A surface built mostly from beta strands poses an awkward chemical problem for a helical binder. Greasy side chains lie beside polar ones and exposed backbone, and any polar group the binder covers needs a new partner to replace the water it loses. The target here, a VCBS repeat-containing protein from a Bacteroidota bacterium, offered such a surface, with acidic loops along its edge. All structures and binding effects described here were computed, and none was measured in a laboratory.

The target sequence was: MKKISFLFFVLISISSFTYGQQIITGVKNFNILKKGSSSIPQTRFKTGEMVMMKNSDEGMNFDIIKNGKTTPLIDPCTDCIFGQTAELDIDGDGKTEVLIGTRLTPETFEVKIYNKAEFEVDYKLFTTINGQDHCEFIGDNTVKIFTTDLKIAHLKFKSDGSWVVLEQ

The starting design, an 88-residue minibinder, was: MMSRLHQYSLLSIALMQFASNGKIDENVRELKERMLSLLEPDDRREVEAAFDAVAASGGDDEAERERLLRAIRRVSRATRERLRAEEQ

Predicted starting complex, target first:
């Protein structure tokens, strides 16, 4: 009886602990939206615009709001478990990028990276990162991609958005 | 010593970047061959066919890149499970 009650308590606690993970770690300016949530998080960027996340019948929307105009950054993510918006200076040059993370399955994520356009309303996709558990940008265009087995790939991207593997 | 599971995880991540962007390391073909060597025959054929389709367009065909990405994702769960069992 007592041992059965303890095991049940432990299993409930473990289940509760496994929710709410991030895709991009080590960031300060970010928001997360879970599938089915009615919240509408807005991530305001240093340059004054924001990205709004919202669940709709078409899926998870990621809209940029700039100069009073709302424009989608990507097509709605129809089966995202959760999404994450973030702002980060990836290469340390003082200009921040816009990052859109989507958890596609428990074992896969995508991060789309957009360069901010100084004179344009539409941001251009710079590159897409695919990974497993999560990632952390460590400066100098370098990202640590963590596998579901907690191994690490170090990838560095070039100015054209291509990647070089840094760890053997 | 890097285990075969660890090797697969790193190679699959690197090759997924090629599938997403069409441009990664100049040694992309070497990375592909190393990953294929860790796959079961049917999975190897599937991923190789998808890779060759992307390579044939020089990485410019978005639909072929997406097909390669899906193929890598599809084969990876069973592959990691098998390699994990080999580690004991």
């Amino acid at each position: 009886m007592k041992k059965i009650s303890f095991l049940f308590f432990v299993l409930i606690s473990i289940s509760s602990f496994t929710y709410g993970q991030q895709i991009i770690t080590g960031v300060k300016n970010f928001n997360i939206l879970k599938k089915g949530s009615s919240s509408i998080p807005q991530t305001r960027f240093k340059t004054g615009e924001m990205v709004m996340m919202k669940n709709s019948d078409e899926g998870m929307n990621f809209d940029i709001i700039k100069n009073g105009k709302t424009t989608p950054l990507i097509d709605p993510c129809t089966d995202c478990i959760f999404g994450q918006t973030a702002e980060l200076d990836i290469d340390g040059d003082g200009k921040t990028e816009v990052l859109i993370g989507t958890r596609l399955t428990p074992e896969t994520f995508e991060v789309k990276i957009y360069n901010k356009a100084e004179f344009e309303v539409d941001y251009k996709l710079f590159t897409t990162i695919n990974g497993q558990d999560h990632c952390e940008f460590i400066g100098d265009n370098t990202v640590k991609i963590f596998t579901t087995d907690l191994k690490i790939a170090h990838l560095k991207f070039k100015s054209d958005g291509s990647w070089v593997v840094l760890e053997q | 010593m890097m285990s075969r599971l660890h090797q697969y995880s790193l190679l699959s991540i690197a090759l997924m970047q090629f599938a997403s962007n069409g441009k990664i390391d100049e040694n992309v073909r070497e990375l592909k061959e190393r990953m294929l060597s860790l796959l079961e025959p049917d999975d190897r054929r599937e991923v190789e066919a998808a890779f060759d389709a992307v390579a044939a367009s020089g990485g410019d065909d978005e639909a072929e890149r997406e097909r390669l990405l899906r193929a890598i994702r599809r084969v990876s769960r069973a592959t990691r499970e098998r390699l994990r069992a080999e580690e004991q």

The binder laid helix 1 across the target's strands, while arginines on helix 4 reached the target's E107, E110 and D149. Each candidate was built on and compared with the best design so far, called the reference.

With S9N in place, on helix 1, the binder was predicted to bind better. The serine had only rested against the target's T147. Asparagine kept that contact and added a hydrogen bond to the target's Q132, which the binder's I13 now touched as well. A few packing contacts elsewhere were lost, but an amide with a little more reach plausibly suited this polar patch. S9N was carried forward.

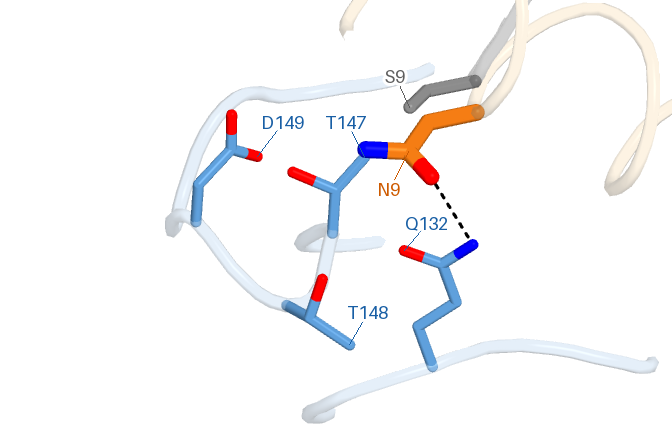
S9N beside the target's Q132, T147, T148 and D149, with the old side chain gray, the new one orange and target residues blue. Dashes in these pictures mark polar contacts in a single prediction; the text goes by what most predictions agree on, which may be fewer bonds.

S12A/M16Y/S20G/R34L yielded a far looser binder in the prediction, with no reliable placement on the target. In the reference, the binder's M16 and S20 had both engaged the target's N130, S20 through a hydrogen bond, while S12 and R34 only grazed the target. Glycine removes that hydroxyl and tends to weaken a helix, and tyrosine may have crowded the site, but the four effects could not be separated.

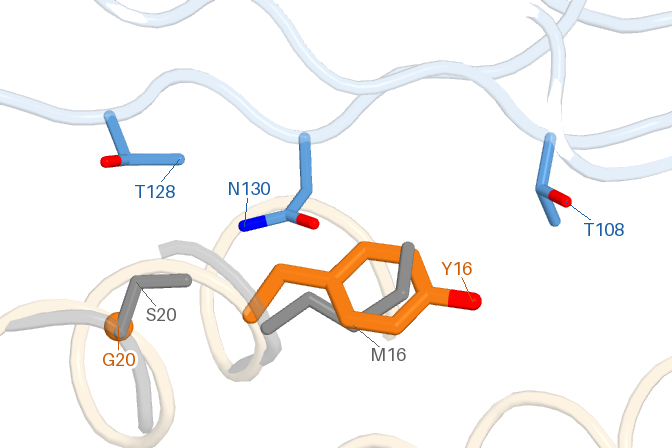
M16Y and S20G, laid onto the reference pose, near the target's T108, T128 and N130.

The H6Y/M16E/Q17N/R80L variant was also modelled as binding far worse. Its helix 1 contacts looked respectable: Y6 still lay against the target's K151 and added a hydrogen bond to the I152 backbone, E16 bonded to N130 through its own backbone, and N17 retained the glutamine's main partners. The clearest loss was on helix 4, where leucine could not replace R80's salt bridge to the target's E107. The contacts did not fully explain so large a drop.

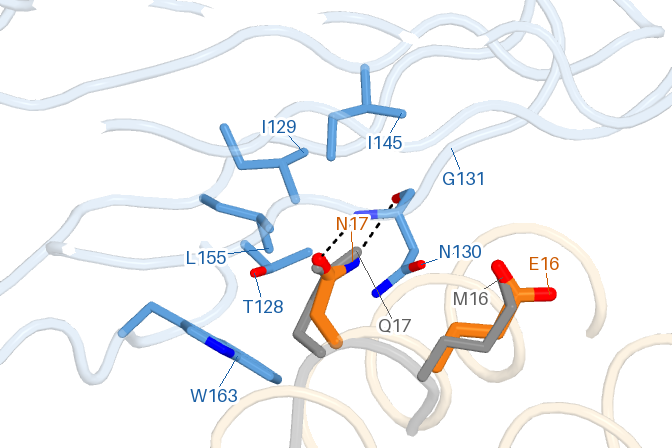
Q17N and M16E among target residues including I129, N130, L155 and W163.

From what the model said, L5F/N9I/I13W/S20N likely diminished binding greatly, and no dependable complex emerged. The binder's L5 had hardly reached the target, but N9 and S20 had donated or accepted hydrogen bonds at Q132 and N130, and I13 had fitted against Q132 and I145. Losing the amide at 9 while enlarging three other side chains may have kept helix 1 from seating.

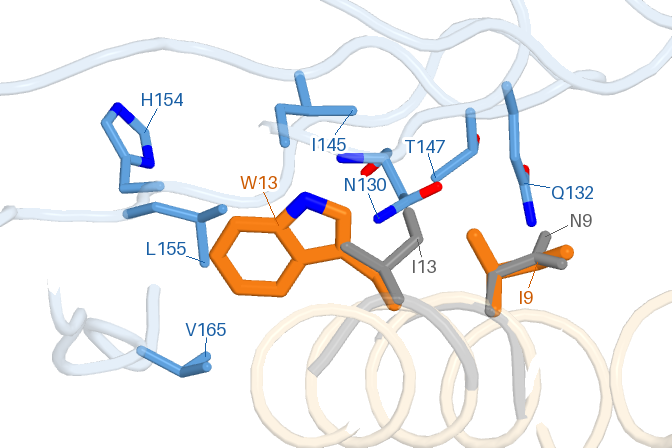
I13W and N9I, laid onto the reference pose, near the target's Q132, I145, T147 and L155.

By the model's reckoning, R80E made a weaker binder than the reference. This helix 4 arginine had formed a salt bridge with the target's E107, whereas glutamate merely brushed Q132 and T148. The binder's R77 picked up a bridge to E107, evidently without making up the difference. Reversing a charge beside an acidic loop probably traded attraction for repulsion.

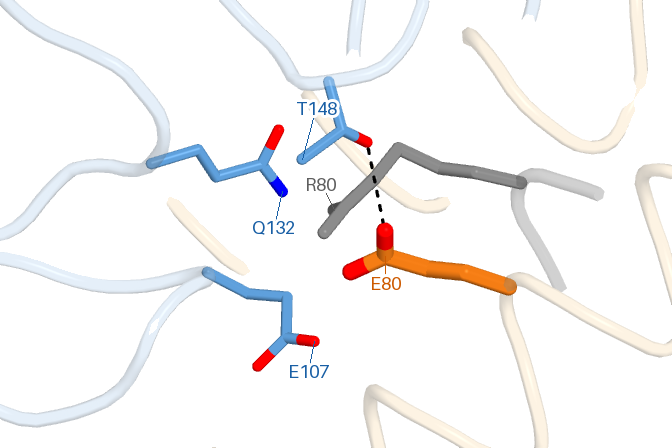
R80E with the target's E107, Q132 and T148.

Adding R73Q, also on helix 4, was expected to weaken binding. Arginine had done two jobs, forming a salt bridge with the target's E110 and a hydrogen bond with N130. Glutamine held no lasting contact at all, and the binder's K23 also slipped off the target's S162. Polarity alone seemed insufficient here without arginine's length and charge.

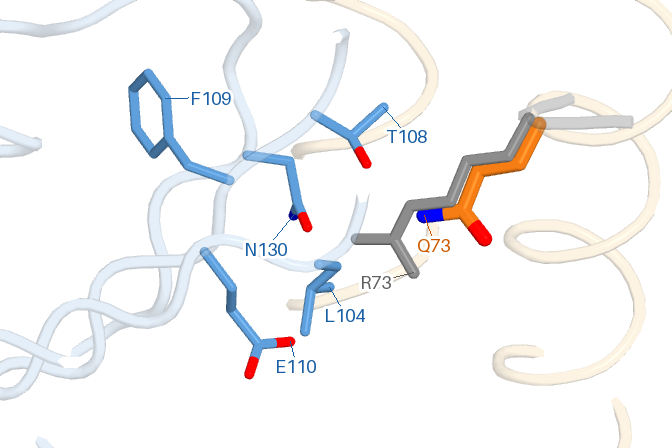
R73Q near the target's T108, E110 and N130.

With M16Q in place, on helix 1, predicted binding was far better. Methionine had simply leaned on the target's N130. Glutamine did so too, and its backbone now made a hydrogen bond to that residue. The binder's Q17 gained another bond to N130, and R73 settled against E110. Since the new bonds did not come from the Q16 side chain, the benefit may have been indirect, with a neutral polar residue letting the helix sit better around N130. M16Q joined the reference.

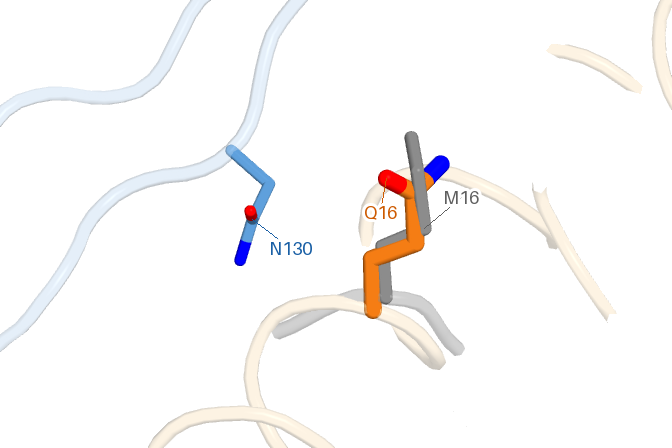
M16Q beside the target's N130.

N9A yielded a much looser binder in the model. Alanine lost the hydrogen bond to the target's Q132 and scarcely reached T147 or K151. Further along the helix, I13 left Q132, and Q16 and Q17 each lost a bond to N130, despite some new contacts at H6 and I13. Together with the earlier serine result, this suggested that asparagine helped hold the whole helix in position.

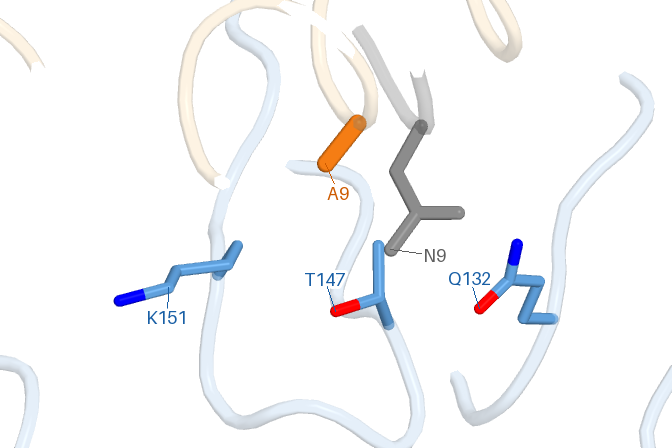
N9A near the target's Q132, T147 and K151.

The E26N variant, altered in the loop after helix 1, was predicted to bind about the same. Glutamate had had no regular partner, while asparagine formed a hydrogen bond to the backbone of the target's V165. An exposed bond may do little more than replace one made with water. The reference stayed as it was.

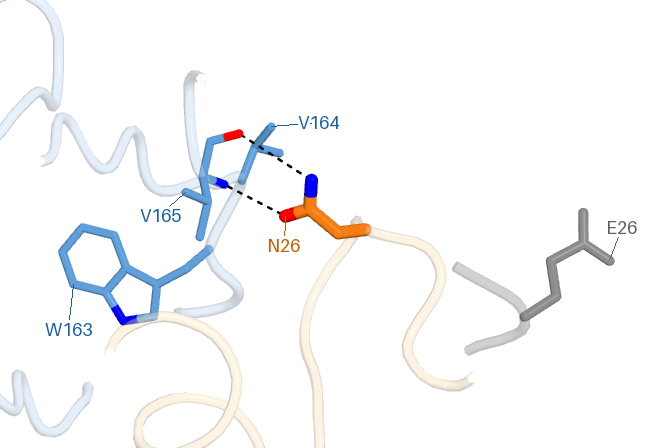
E26N, with the old binder laid onto the new pose, beside the target's W163, V164 and V165.

According to the model, Q17N/D25N/L69N/R73L likely cut binding sharply. The shorter N17 kept its bond to the target's N130 backbone but lost the second bond to N130 and the contact with L155. N25 gave up the aspartate's salt bridge to K158, and L73 touched only T108, forfeiting the arginine's links to E110 and N130. Position 69 was marginal before and after. The damage at 73 echoed R73Q, although no single substitution could take the blame.

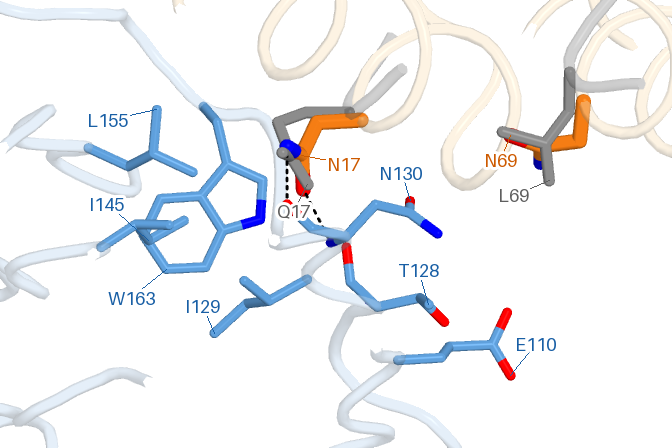
Q17N and L69N near target residues including E110, I129, N130 and W163.

By the model's estimate, the F51Y variant was as good a binder as the reference. Neither ring at this helix 3 position engaged the target, so the added hydroxyl had no partner there. It was not adopted.

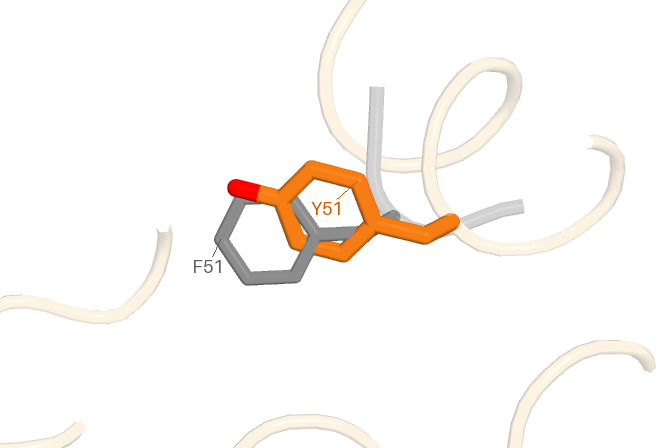
F51Y, with no target residue close enough to be drawn.

Adding I13N/F18Y/N21Q/R80T was expected to make binding far weaker, and the binder's placement became uncertain. All four original residues had contacted the target: I13 at Q132 and I145, F18 at W163, N21 through hydrogen bonds to T127 and the T128 backbone, and R80 at E107. Putting an amide against the greasy I145 could have been costly, as could lengthening N21 or losing the salt bridge.

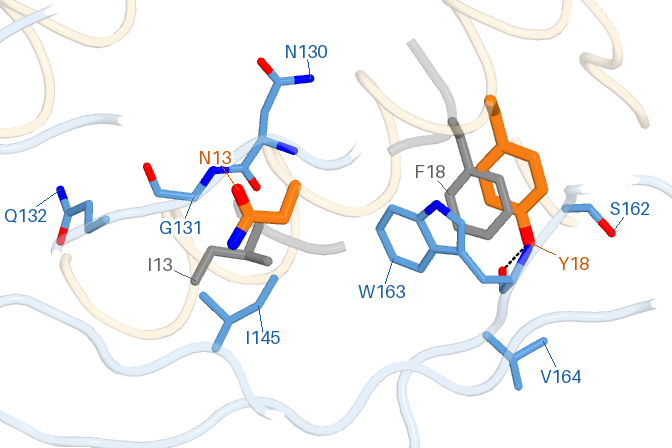
I13N and F18Y near the target's Q132, I145 and W163.

With Q17E alone, modelled binding was far worse and no convincing pose remained. This helix 1 glutamine had nestled among the target's I129, L155 and W163 while bonding to N130, including its backbone. Glutamate is nearly the same shape, but it cannot donate a hydrogen bond and would bring a charge into largely hydrophobic surroundings. Either difference could explain the result.

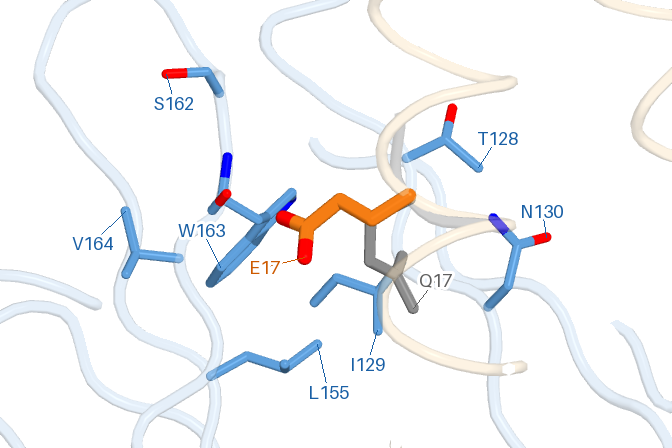
Q17E, laid onto the reference pose, among the target's I129, N130, L155 and W163.

V28P, on helix 2, yielded a binder computed to be equivalent to the reference. Neither valine nor proline made steady contact with the target, and the modest rearrangements around the binder's L5, I13 and Q17 brought no net gain. Proline often disrupts helices but appeared tolerable here. The reference was unchanged.

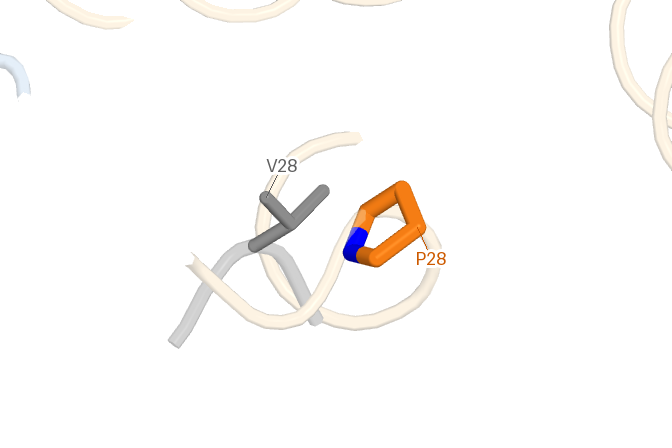
V28P, with no target residue near enough to be shown.

The N9W/A14H/R34Y/R84G variant was predicted to bind far worse, without a trustworthy docked position. It removed N9's hydrogen bond to the target's Q132, put a polar ring where A14 had met V165, and erased the salt bridges from R34 to E167 and from R84 to D149. Losing N9 had been harmful on its own, but any of these could have contributed.

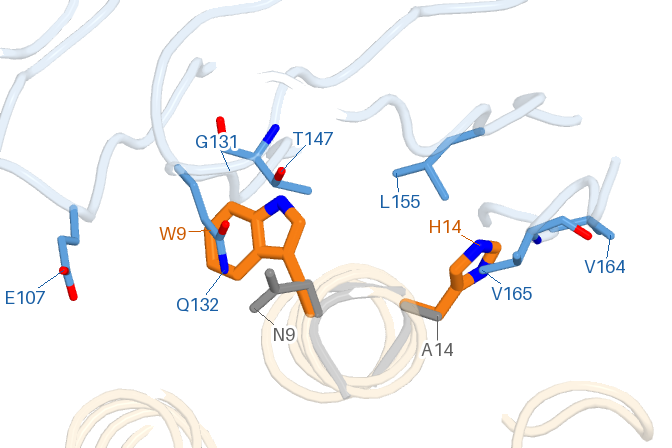
N9W and A14H, laid onto the reference pose, near the target's Q132, T147, L155 and V165.

From what the model said, A14L likely had little effect on binding. Alanine on helix 1 had touched the target's V165, and leucine reached L155 as well. There seemed to be room for a larger aliphatic group but no clear reward for it, so alanine stayed.

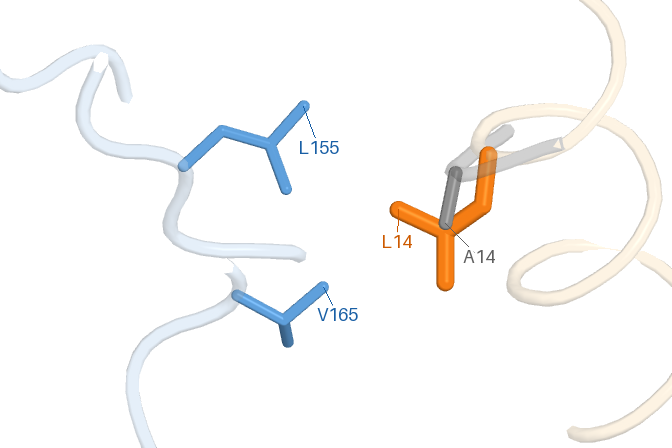
A14L against the target's L155 and V165.

By the model's reckoning, D25A/E26N/V28P/F51Y made a stronger binder than the reference. In the binder's loop, A25 surrendered the salt bridge to the target's K158 but formed a backbone-to-backbone hydrogen bond with W163 and lay against V164. N26, replacing a glutamate with no steady partner, bonded to the V165 backbone and contacted both valines. P28 and Y51 remained out of contact. Removing two negative charges may have let the loop settle along this hydrophobic strand. The other three substitutions had each been neutral alone, but D25A was never tested by itself, so the gain belonged to the set. All four were kept.

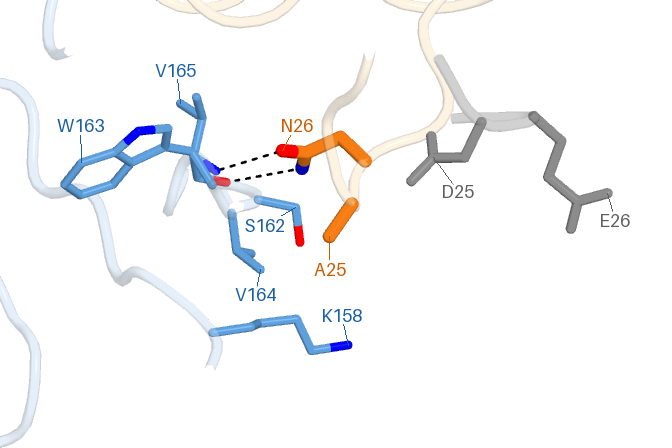
D25A and E26N, with the old binder laid onto the new pose, beside the target's K158, W163, V164 and V165.

That candidate was the best overall, carrying S9N/M16Q/D25A/E26N/V28P/F51Y. It was predicted to bind far better than the starting design, with a confidently modelled interface.

Its sequence was: MMSRLHQYNLLSIALQQFASNGKIANNPRELKERMLSLLEPDDRREVEAAYDAVAASGGDDEAERERLLRAIRRVSRATRERLRAEEQ

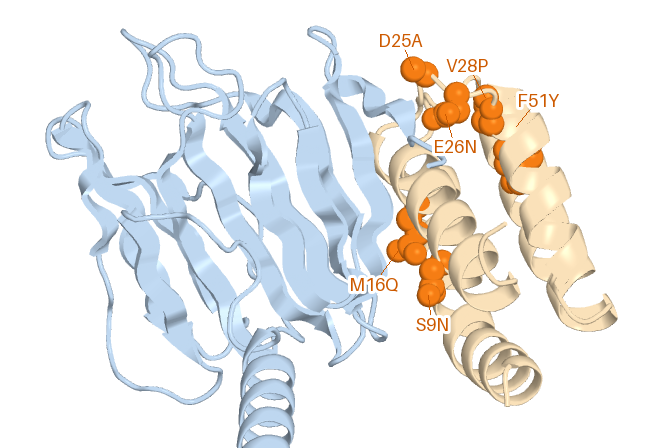
The final complex, with the target pale blue, the binder pale orange and side chains that differ from the start shown as orange spheres.

Against this target, the predictions favored neutral amides along the binder's helix 1: asparagine at 9 for the target's Q132, and glutamines at 16 and 17 around N130. They also favored arginines at 73 and 80, facing the target's E110 and E107. These five positions had the clearest support, because each was changed alone.

The favored design also kept a hydrophobic I13 against the target's I145 and L155, small polar S20 and N21 near N130, T128 and T127, and R34 and R84 opposite E167 and D149, though these were only probed in combinations. Its loop, with a small residue at 25 and an amide at 26, followed the target's backbone from W163 to V165.

The predictions argued against a negative charge at binder positions 17 or 80, trimming position 9 to alanine, and replacing the arginine at 73 with a neutral residue. More tentatively, they discouraged bulky rings in the middle of helix 1's binding face. Extra hydrophobic bulk at 14 bought nothing, and the computed gains came with well-placed hydrogen bonds.